Fitting a minibinder to a TetR family regulator

How does a small helical protein hold on to a surface that mixes oily side chains with polar and charged ones? Covering nonpolar groups frees water, but covering a polar group costs energy unless it finds a new partner. That is the problem posed by this largely helical site on a bacterial transcriptional regulator of the TetR family. Every structure here is predicted, and every verdict on binding is computed from those models rather than measured.

The target sequence: MTFQRARSEEQREVRRQAILDTAAAMLAELPVAEISLNELSRRIGLAKSNVLRYFETREAVLLELLNRFLREWLAAIAEELGDPAPDAPAQERAARLAEVLSRSLADRPVLCDLFGAQGSVLEQNVSAEVIARHKRASLATLADATALVRGHVPELGGSAEAYCLQVLVLAGALSAYVPPPASLLAAYRADPTIPVLHAHGSPETTTLHDLLGGAIAMTTTGALPRP

The starting binder, 80 residues long: MSSEEADEIVRELREEFREAKRMLEESRRSGSSSSAVLRSIIAKGLAVNNRALYVVKESGNSDASDLYNEVLEFLKSIVF

Modelled complex:
Amino acid sequence: MTFQRARSEEQREVRRQAILDTAAAMLAELPVAEISLNELSRRIGLAKSNVLRYFETREAVLLELLNRFLREWLAAIAEELGDPAPDAPAQERAARLAEVLSRSLADRPVLCDLFGAQGSVLEQNVSAEVIARHKRASLATLADATALVRGHVPELGGSAEAYCLQVLVLAGALSAYVPPPASLLAAYRADPTIPVLHAHGSPETTTLHDLLGGAIAMTTTGALPRP
Amino acid sequence: MSSEEADEIVRELREEFREAKRMLEESRRSGSSSSAVLRSIIAKGLAVNNRALYVVKESGNSDASDLYNEVLEFLKSIVF
């Protein structure tokens, strides 16, 4: 590789990351559905044709961001968990793991939304090459998450990978229910006979952490060996 | 759980798994990839996987363990 070719590839990667950073900032303020290459181009100050040199579609951008957010989440939970605590009882270690997973995912609603939308994103408007790259990256992240989880709760054993998969699926599925839309809240107010489920008070105050905490705790209990 | 009970449950679970696989194949052939269809396939796969794990825990049935791993690989191919 020549010096000029290596430098050109570095400059291309810098521009690519700048596009991703802008898209990530947009997702902090806009729903996933409102992200478009037109809006991204406008915010970056580049023509859409220039953005297309890096990403074939908005879905390709979203898949790359999903992988980035998954790796960031994994790094954050690894740091929070720290070293395994083999002297603590298995139930205590599993409960701490469940709380770390619940809180970390609840603090990342964009990750949860992207994960929940992944199927429709993966099958829409992206090349097989983009899908394969995404799948390899996300499966590598799942393998690393599995190893991390098994290191802290070896009692999960052969269930650890399915456990991690189910935790992420739950996060993606439950993110769609919070915050409840205003129309749903209005329906509850108009008809008090409709049963309302909530973790800690009213449907207006139910958080993603409330929903995930319960669901992941139950999943964790189910994945552990019977006493 | 008796060996016969475990075998019967696993047989039922394998049929449900075959149905989930057929649903995915049909979705891909038709070009229909709605998120509702994919969520239904994932939910079915998760239900089979959880029931297979229950049979493993209650009986140690080796076919249940094999099914559990097969369904896990199927779910990974869809979810990830």

The binder meets the target mainly through its second and third helices. From helix 2, Leu46 rests on the target's Gln166 and Val169, and Asn50 hydrogen-bonds to Gln166. From helix 3, Lys76 forms a salt bridge with the target's Glu161. The binder's last residue, Phe80, lies among the target's Phe115, Ser138, Leu139, Leu142, Leu165 and Leu168. Each trial changes the binder alone, starting from the best design so far, and is judged against that design.

1. Do L38Y and V79I together bring a predicted gain in affinity? No, modelled affinity is about the same. In helix 2, Leu38 lies against the target's Gly119 and Glu123, whereas tyrosine covers Gly119 and Ser120. In helix 3, isoleucine keeps Val79's contacts with the target's Phe115 and Val169 and its backbone hydrogen bond to Gln118, and also reaches Leu165. Elsewhere, the binder's Leu75 lets go of Leu165, and its Lys57 gains a hydrogen bond to the backbone of the target's Ala223. The gains and losses may simply balance, and neither substitution is kept.

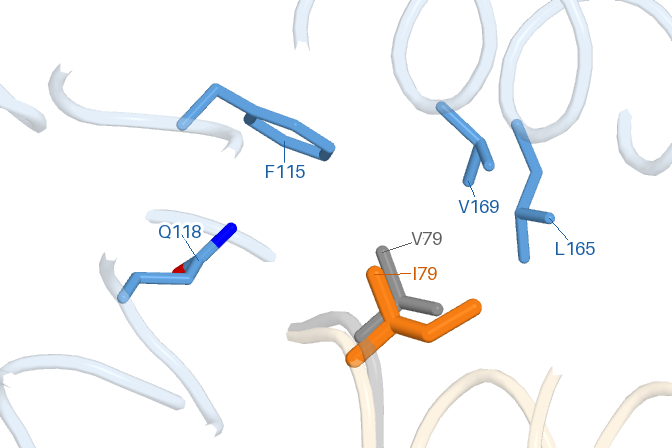
V79I beside the target's Phe115, Gln118, Leu165 and Val169, with the old side chain gray, the new one orange and target residues blue. The close-ups each come from a single predicted structure, whose polar contacts are dashed; only those that persist from model to model count as bonds in the text.

2. Is the interaction with the target likely to be reinforced by N49L? Yes, it is predicted to be reinforced. Yet at this helix 2 position, asparagine and leucine alike only graze the target's Ala162 and Gln166, and the binder's Leu75 loses its contact with Leu165. The contacts do not explain the gain. Leucine favors a helix more than asparagine does, so it may steady this part of the binder. N49L is carried forward.

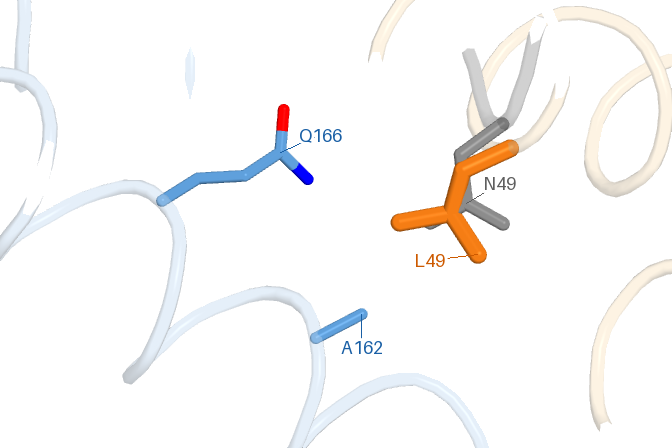
N49L with the target's Ala162 and Gln166.

3. Can we tell whether L38R and N50L damage the interface? Yes, binding is predicted to suffer. Arginine at 38 keeps leucine's contact with the target's Gly119 and adds Ser120. Leucine at 50 cannot make the hydrogen bond that Asn50 makes to the target's Gln166, and hardly reaches that residue, while the binder's Leu46 also slips off it. Depriving the glutamine's amide of its partner is a plausible cause, although the two helix 2 substitutions cannot be judged separately. Both are dropped.

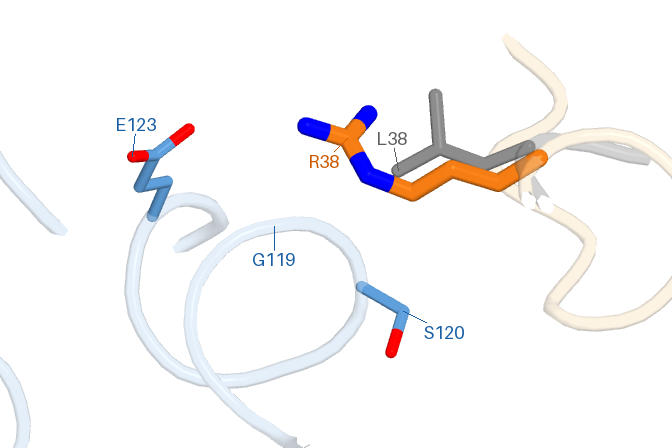
L38R with the target's Gly119, Ser120 and Glu123.

4. Should we worry about what V79H does to binding? Yes, binding is predicted to be far worse. Val79 sits against the target's Phe115 and Val169, with its backbone hydrogen-bonded to Gln118. With histidine there, the binder cannot be placed reliably on the target, so we have no new contacts to read. One inference is that a rigid, polar ring is too bulky for this spot at the end of helix 3. Valine stays for now.

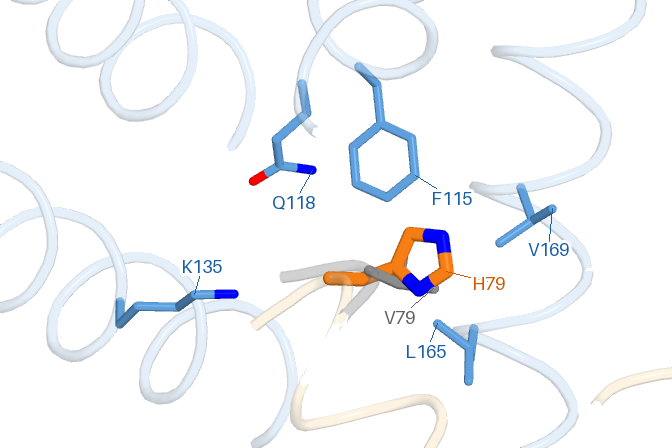
V79H with the target's Phe115, Gln118, Lys135, Leu165 and Val169.

5. How would Y68F change the interaction with the target? It is predicted to strengthen it. Tyr68, in helix 3, rests on the target's Ala162 and hydrogen-bonds to the backbone of Gly158. Phenylalanine gives up that bond but keeps the ring on Ala162, and the binder's Leu75 regains its contact with Leu165. A hydroxyl has to shed water before it can bond across an interface, so this one may not have been repaying its cost. Y68F joins N49L in the best design so far.

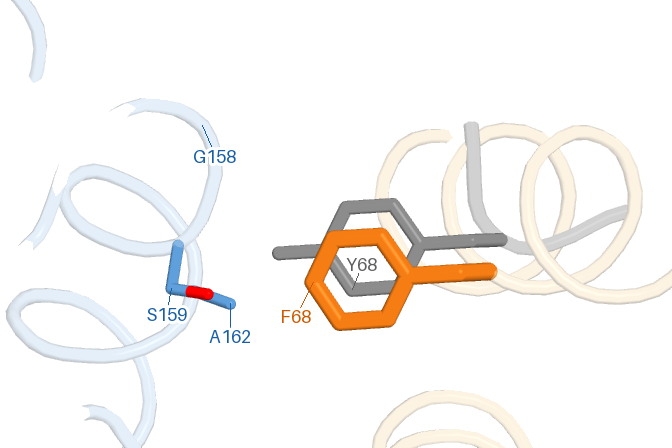
Y68F with the target's Gly158, Ser159 and Ala162.

6. Is S35A predicted to be a gain-of-affinity substitution? No, computed affinity is essentially unchanged. Serine and alanine, here in helix 2, both just brush the target's Ser120, so the hydroxyl seems to do little for the interface. The binder's Leu75 again loses Leu165, a contact that comes and goes without tracking the outcome. Ser35 is retained.

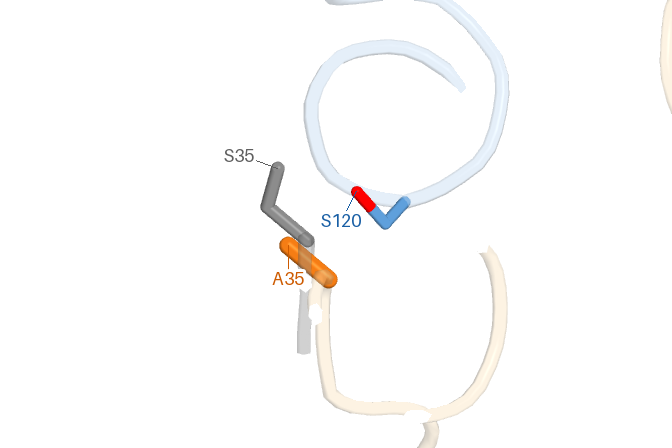
S35A with the target's Ser120.

7. Is S33R likely to reinforce the interaction? No, it is predicted to leave it much as it is. In the best design so far, this loop serine makes only glancing contact with the target's Ser120 and Gln124. Arginine is equally tentative with Gly119 and Ser120, and forms no salt bridge. A charge that finds no partner probably stays in water and adds little. The substitution is set aside.

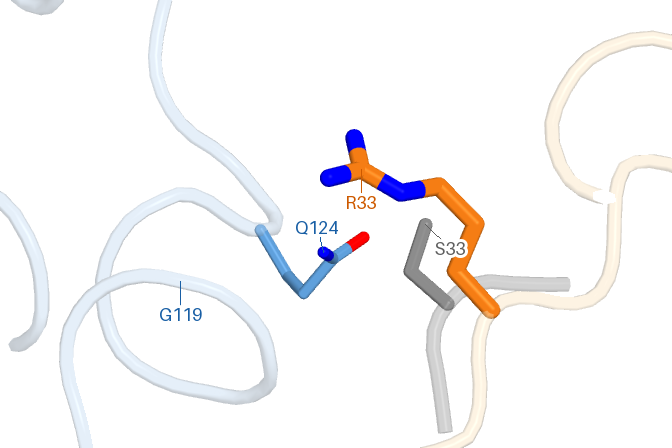
S33R with the target's Gly119 and Gln124.

8. Would you expect K76R to damage the interface? Yes, modelled binding suffers. Lys76 does two jobs from helix 3: its hydrocarbon stem lies along the target's Leu139, Leu142 and Glu161, and its charged tip pairs with Glu161. Arginine keeps the salt bridge, but of that packing only Leu139 remains. Even the loss of a close approach between like charges, the binder's Glu73 and the target's Glu161, does not make up the difference. The broad guanidinium group apparently fits less well than lysine's slender tip, so Lys76 stays.

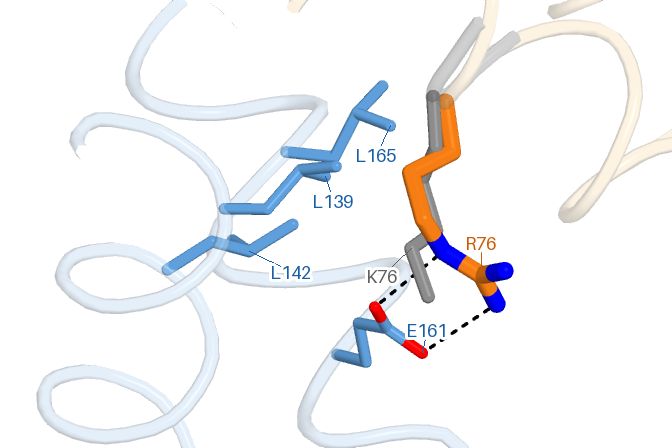
K76R with the target's Leu139, Leu142, Glu161 and Leu165.

9. Is there reason to worry about L46M combined with V79S? No, the pair is predicted to enhance binding. Methionine at 46, in helix 2, covers the target's Gln166 and Val169 just as leucine does. Serine at 79 gives up valine's packing on Phe115 and Val169 but keeps the backbone hydrogen bond to Gln118. These contacts offer no clear reason for the gain. Flexible methionine may settle more comfortably, or a smaller residue at 79 may ease crowding, but neither is tested alone. Both are carried forward.

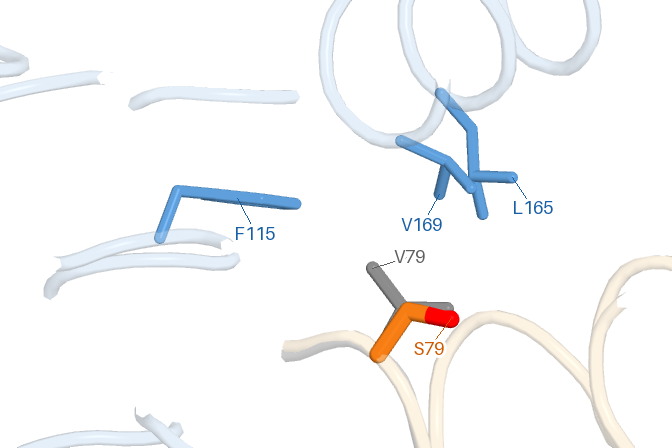
V79S with the target's Phe115, Leu165 and Val169.

10. What would S79D and F80Y do to the interaction? They are predicted to weaken it greatly. Beforehand, Ser79 bonds through its backbone to the target's Gln118, and Phe80 fills the largely nonpolar pocket that includes Phe115, Leu139, Leu142 and Leu168. Afterwards, no dependable bound arrangement emerges. Aspartate brings a charge next to that oily region and tyrosine would bring a hydroxyl into it. Either could be costly, and neither is kept.

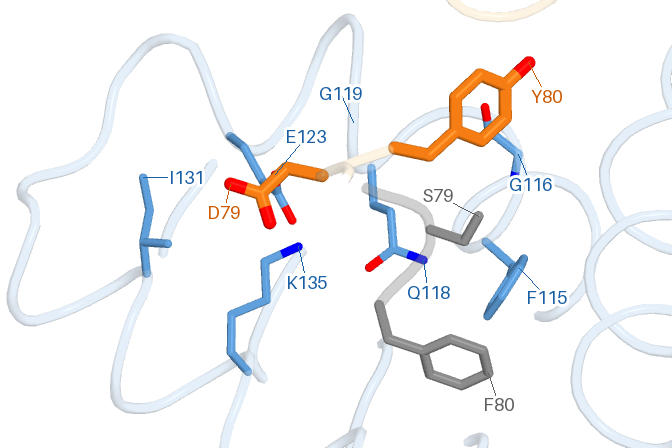
F80Y and S79D laid onto the earlier design's pose, with the target's Phe115, Gln118, Gly119, Glu123 and Lys135 among the residues drawn.

11. Do M46V and F80T raise the predicted affinity? No, they reduce it sharply. Valine at 46 loses the target's Val169 and only skims Gln166. Threonine at 80 keeps the backbone hydrogen bond to the target's Lys135 but loses all the packing of the phenylalanine ring. The binder's Leu75 and Lys76 also come away from Leu165. Both new side chains are probably too short for the spaces they inherit, though we cannot apportion the blame. Met46 and Phe80 remain.

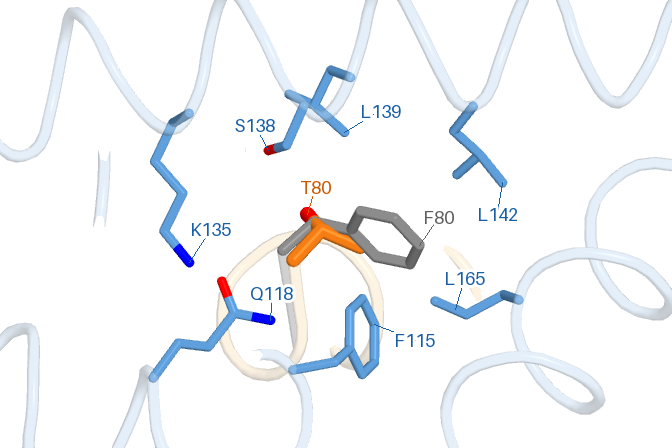
F80T with the target's Phe115, Gln118, Lys135, Ser138, Leu139, Leu142 and Leu165.

12. Are S77R and F80H likely to reinforce the interaction? No, they are predicted to undermine it severely. Ser77, in helix 3, and Phe80 each make a backbone hydrogen bond to the target's Lys135, whereas the variant yields no trustworthy model of the complex. Arginine would put bulk and positive charge near that lysine, and histidine would put a smaller, polar ring in the nonpolar pocket. Either might be responsible, and both are discarded.

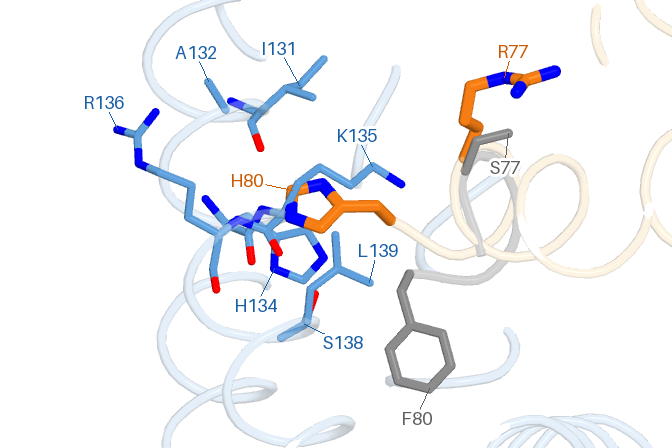
F80H and S77R laid onto the earlier design's pose, with the target's His134, Lys135, Arg136, Ser138 and Leu139 among the residues drawn.

13. Can we say whether S30T harms the interface? It seems not to, since predicted binding holds. Position 30 is in helix 1, and neither serine nor threonine keeps up any contact with the target. The binder's Glu58 stops packing against the target's Arg226, with no evident consequence. An extra methyl group away from the interface presumably matters little, and Ser30 stays.

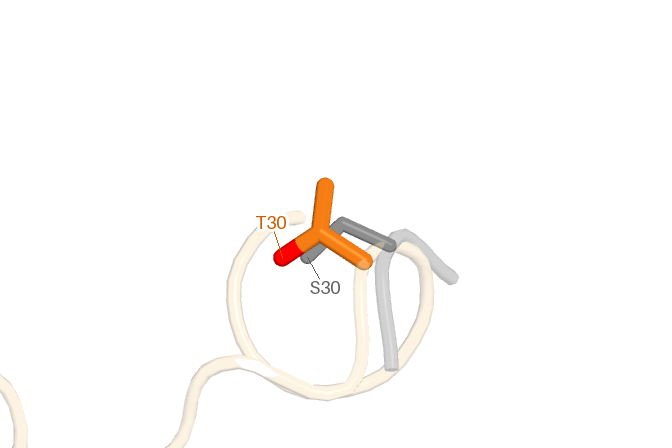
S30T, with no target residue close enough to be drawn.

14. Need we be concerned about E25A together with R39E? No, they are expected to enhance binding. Position 25, in helix 1, has no lasting contact with the target as either glutamate or alanine. Arg39, in helix 2, has none either, and the new glutamate only brushes the target's Tyr177. So little contact cannot explain the gain. Alanine may stabilize its helix, or the altered surface charge may help, but these are guesses about an untangled pair that is only ever tested together. Both are carried forward.

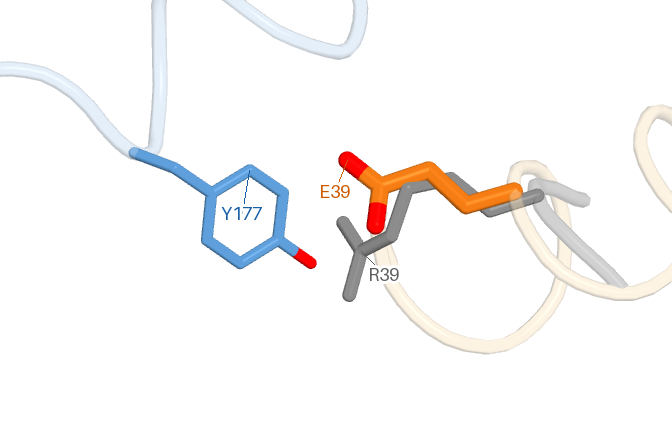
R39E with the target's Tyr177.

15. How would L53Y change the interaction? It is predicted to weaken it. Leu53, in helix 2, lightly touches the target's Ser159, Gly222 and Ala223. Tyrosine presses against Ser159 and Ala223 and adds a hydrogen bond to the backbone of Ala223. That looks like a richer interface, so the contacts do not account for the result. Perhaps making room for the ring and stripping water from its hydroxyl cost more than they return. Leu53 is retained.

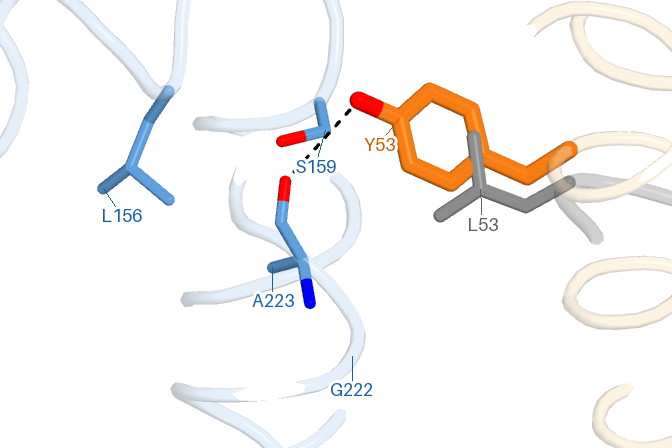
L53Y with the target's Leu156, Ser159, Gly222 and Ala223.

The best design overall comes from trial 14. It carries E25A, R39E, L46M, N49L, Y68F and V79S, and is predicted to bind far better than the starting design, with a confidently modelled interface.

Its sequence: MSSEEADEIVRELREEFREAKRMLAESRRSGSSSSAVLESIIAKGMAVLNRALYVVKESGNSDASDLFNEVLEFLKSISF

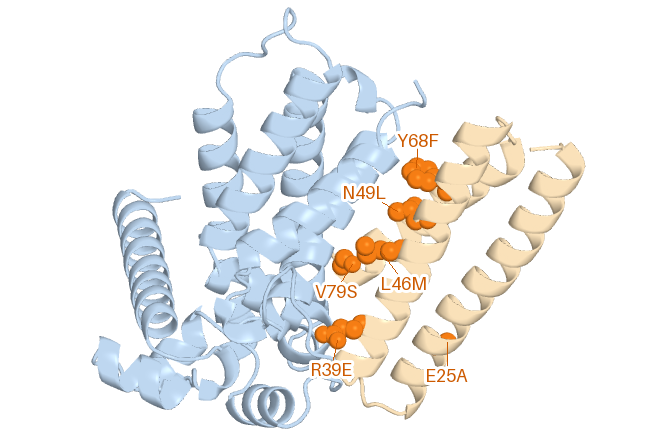
The whole final complex, with the target pale blue, the binder pale orange and the side chains that differ from the start as orange spheres.

So what does this target want from a binder? The predictions favor phenylalanine at binder position 80, filling the pocket formed by the target's Phe115, Ser138, Leu139, Leu142, Leu165 and Leu168. Every variant that replaces it fares far worse, although each carries a second substitution. Nearby, they favor lysine over arginine at 76, where it both packs against the target's leucines and pairs with Glu161, and phenylalanine over tyrosine at 68, on Ala162. Position 79 accepts serine, valine or isoleucine, each keeping the backbone hydrogen bond to the target's Gln118.

Along helix 2, the favored design has a long nonpolar side chain at 46, where methionine covers the target's Gln166, Val169 and Leu170. It has leucine at 49, which in the final model packs on Gln166, and asparagine at 50 to hydrogen-bond with that same glutamine. The binder's Lys57 bonds to the backbone of the target's Gly222 and Leu224, and its Glu58 pairs with Arg226, though neither position is tested. Ala25 and Glu39 are favored as a pair, while the substitutions at 30, 33 and 35 make little difference.

The predictions argue against histidine at 79 and tyrosine at 53. Less certainly, because the evidence comes from paired substitutions, they argue against short or polar residues at 80, aspartate at 79, arginine at 77, valine at 46 and giving up the hydrogen bond at 50.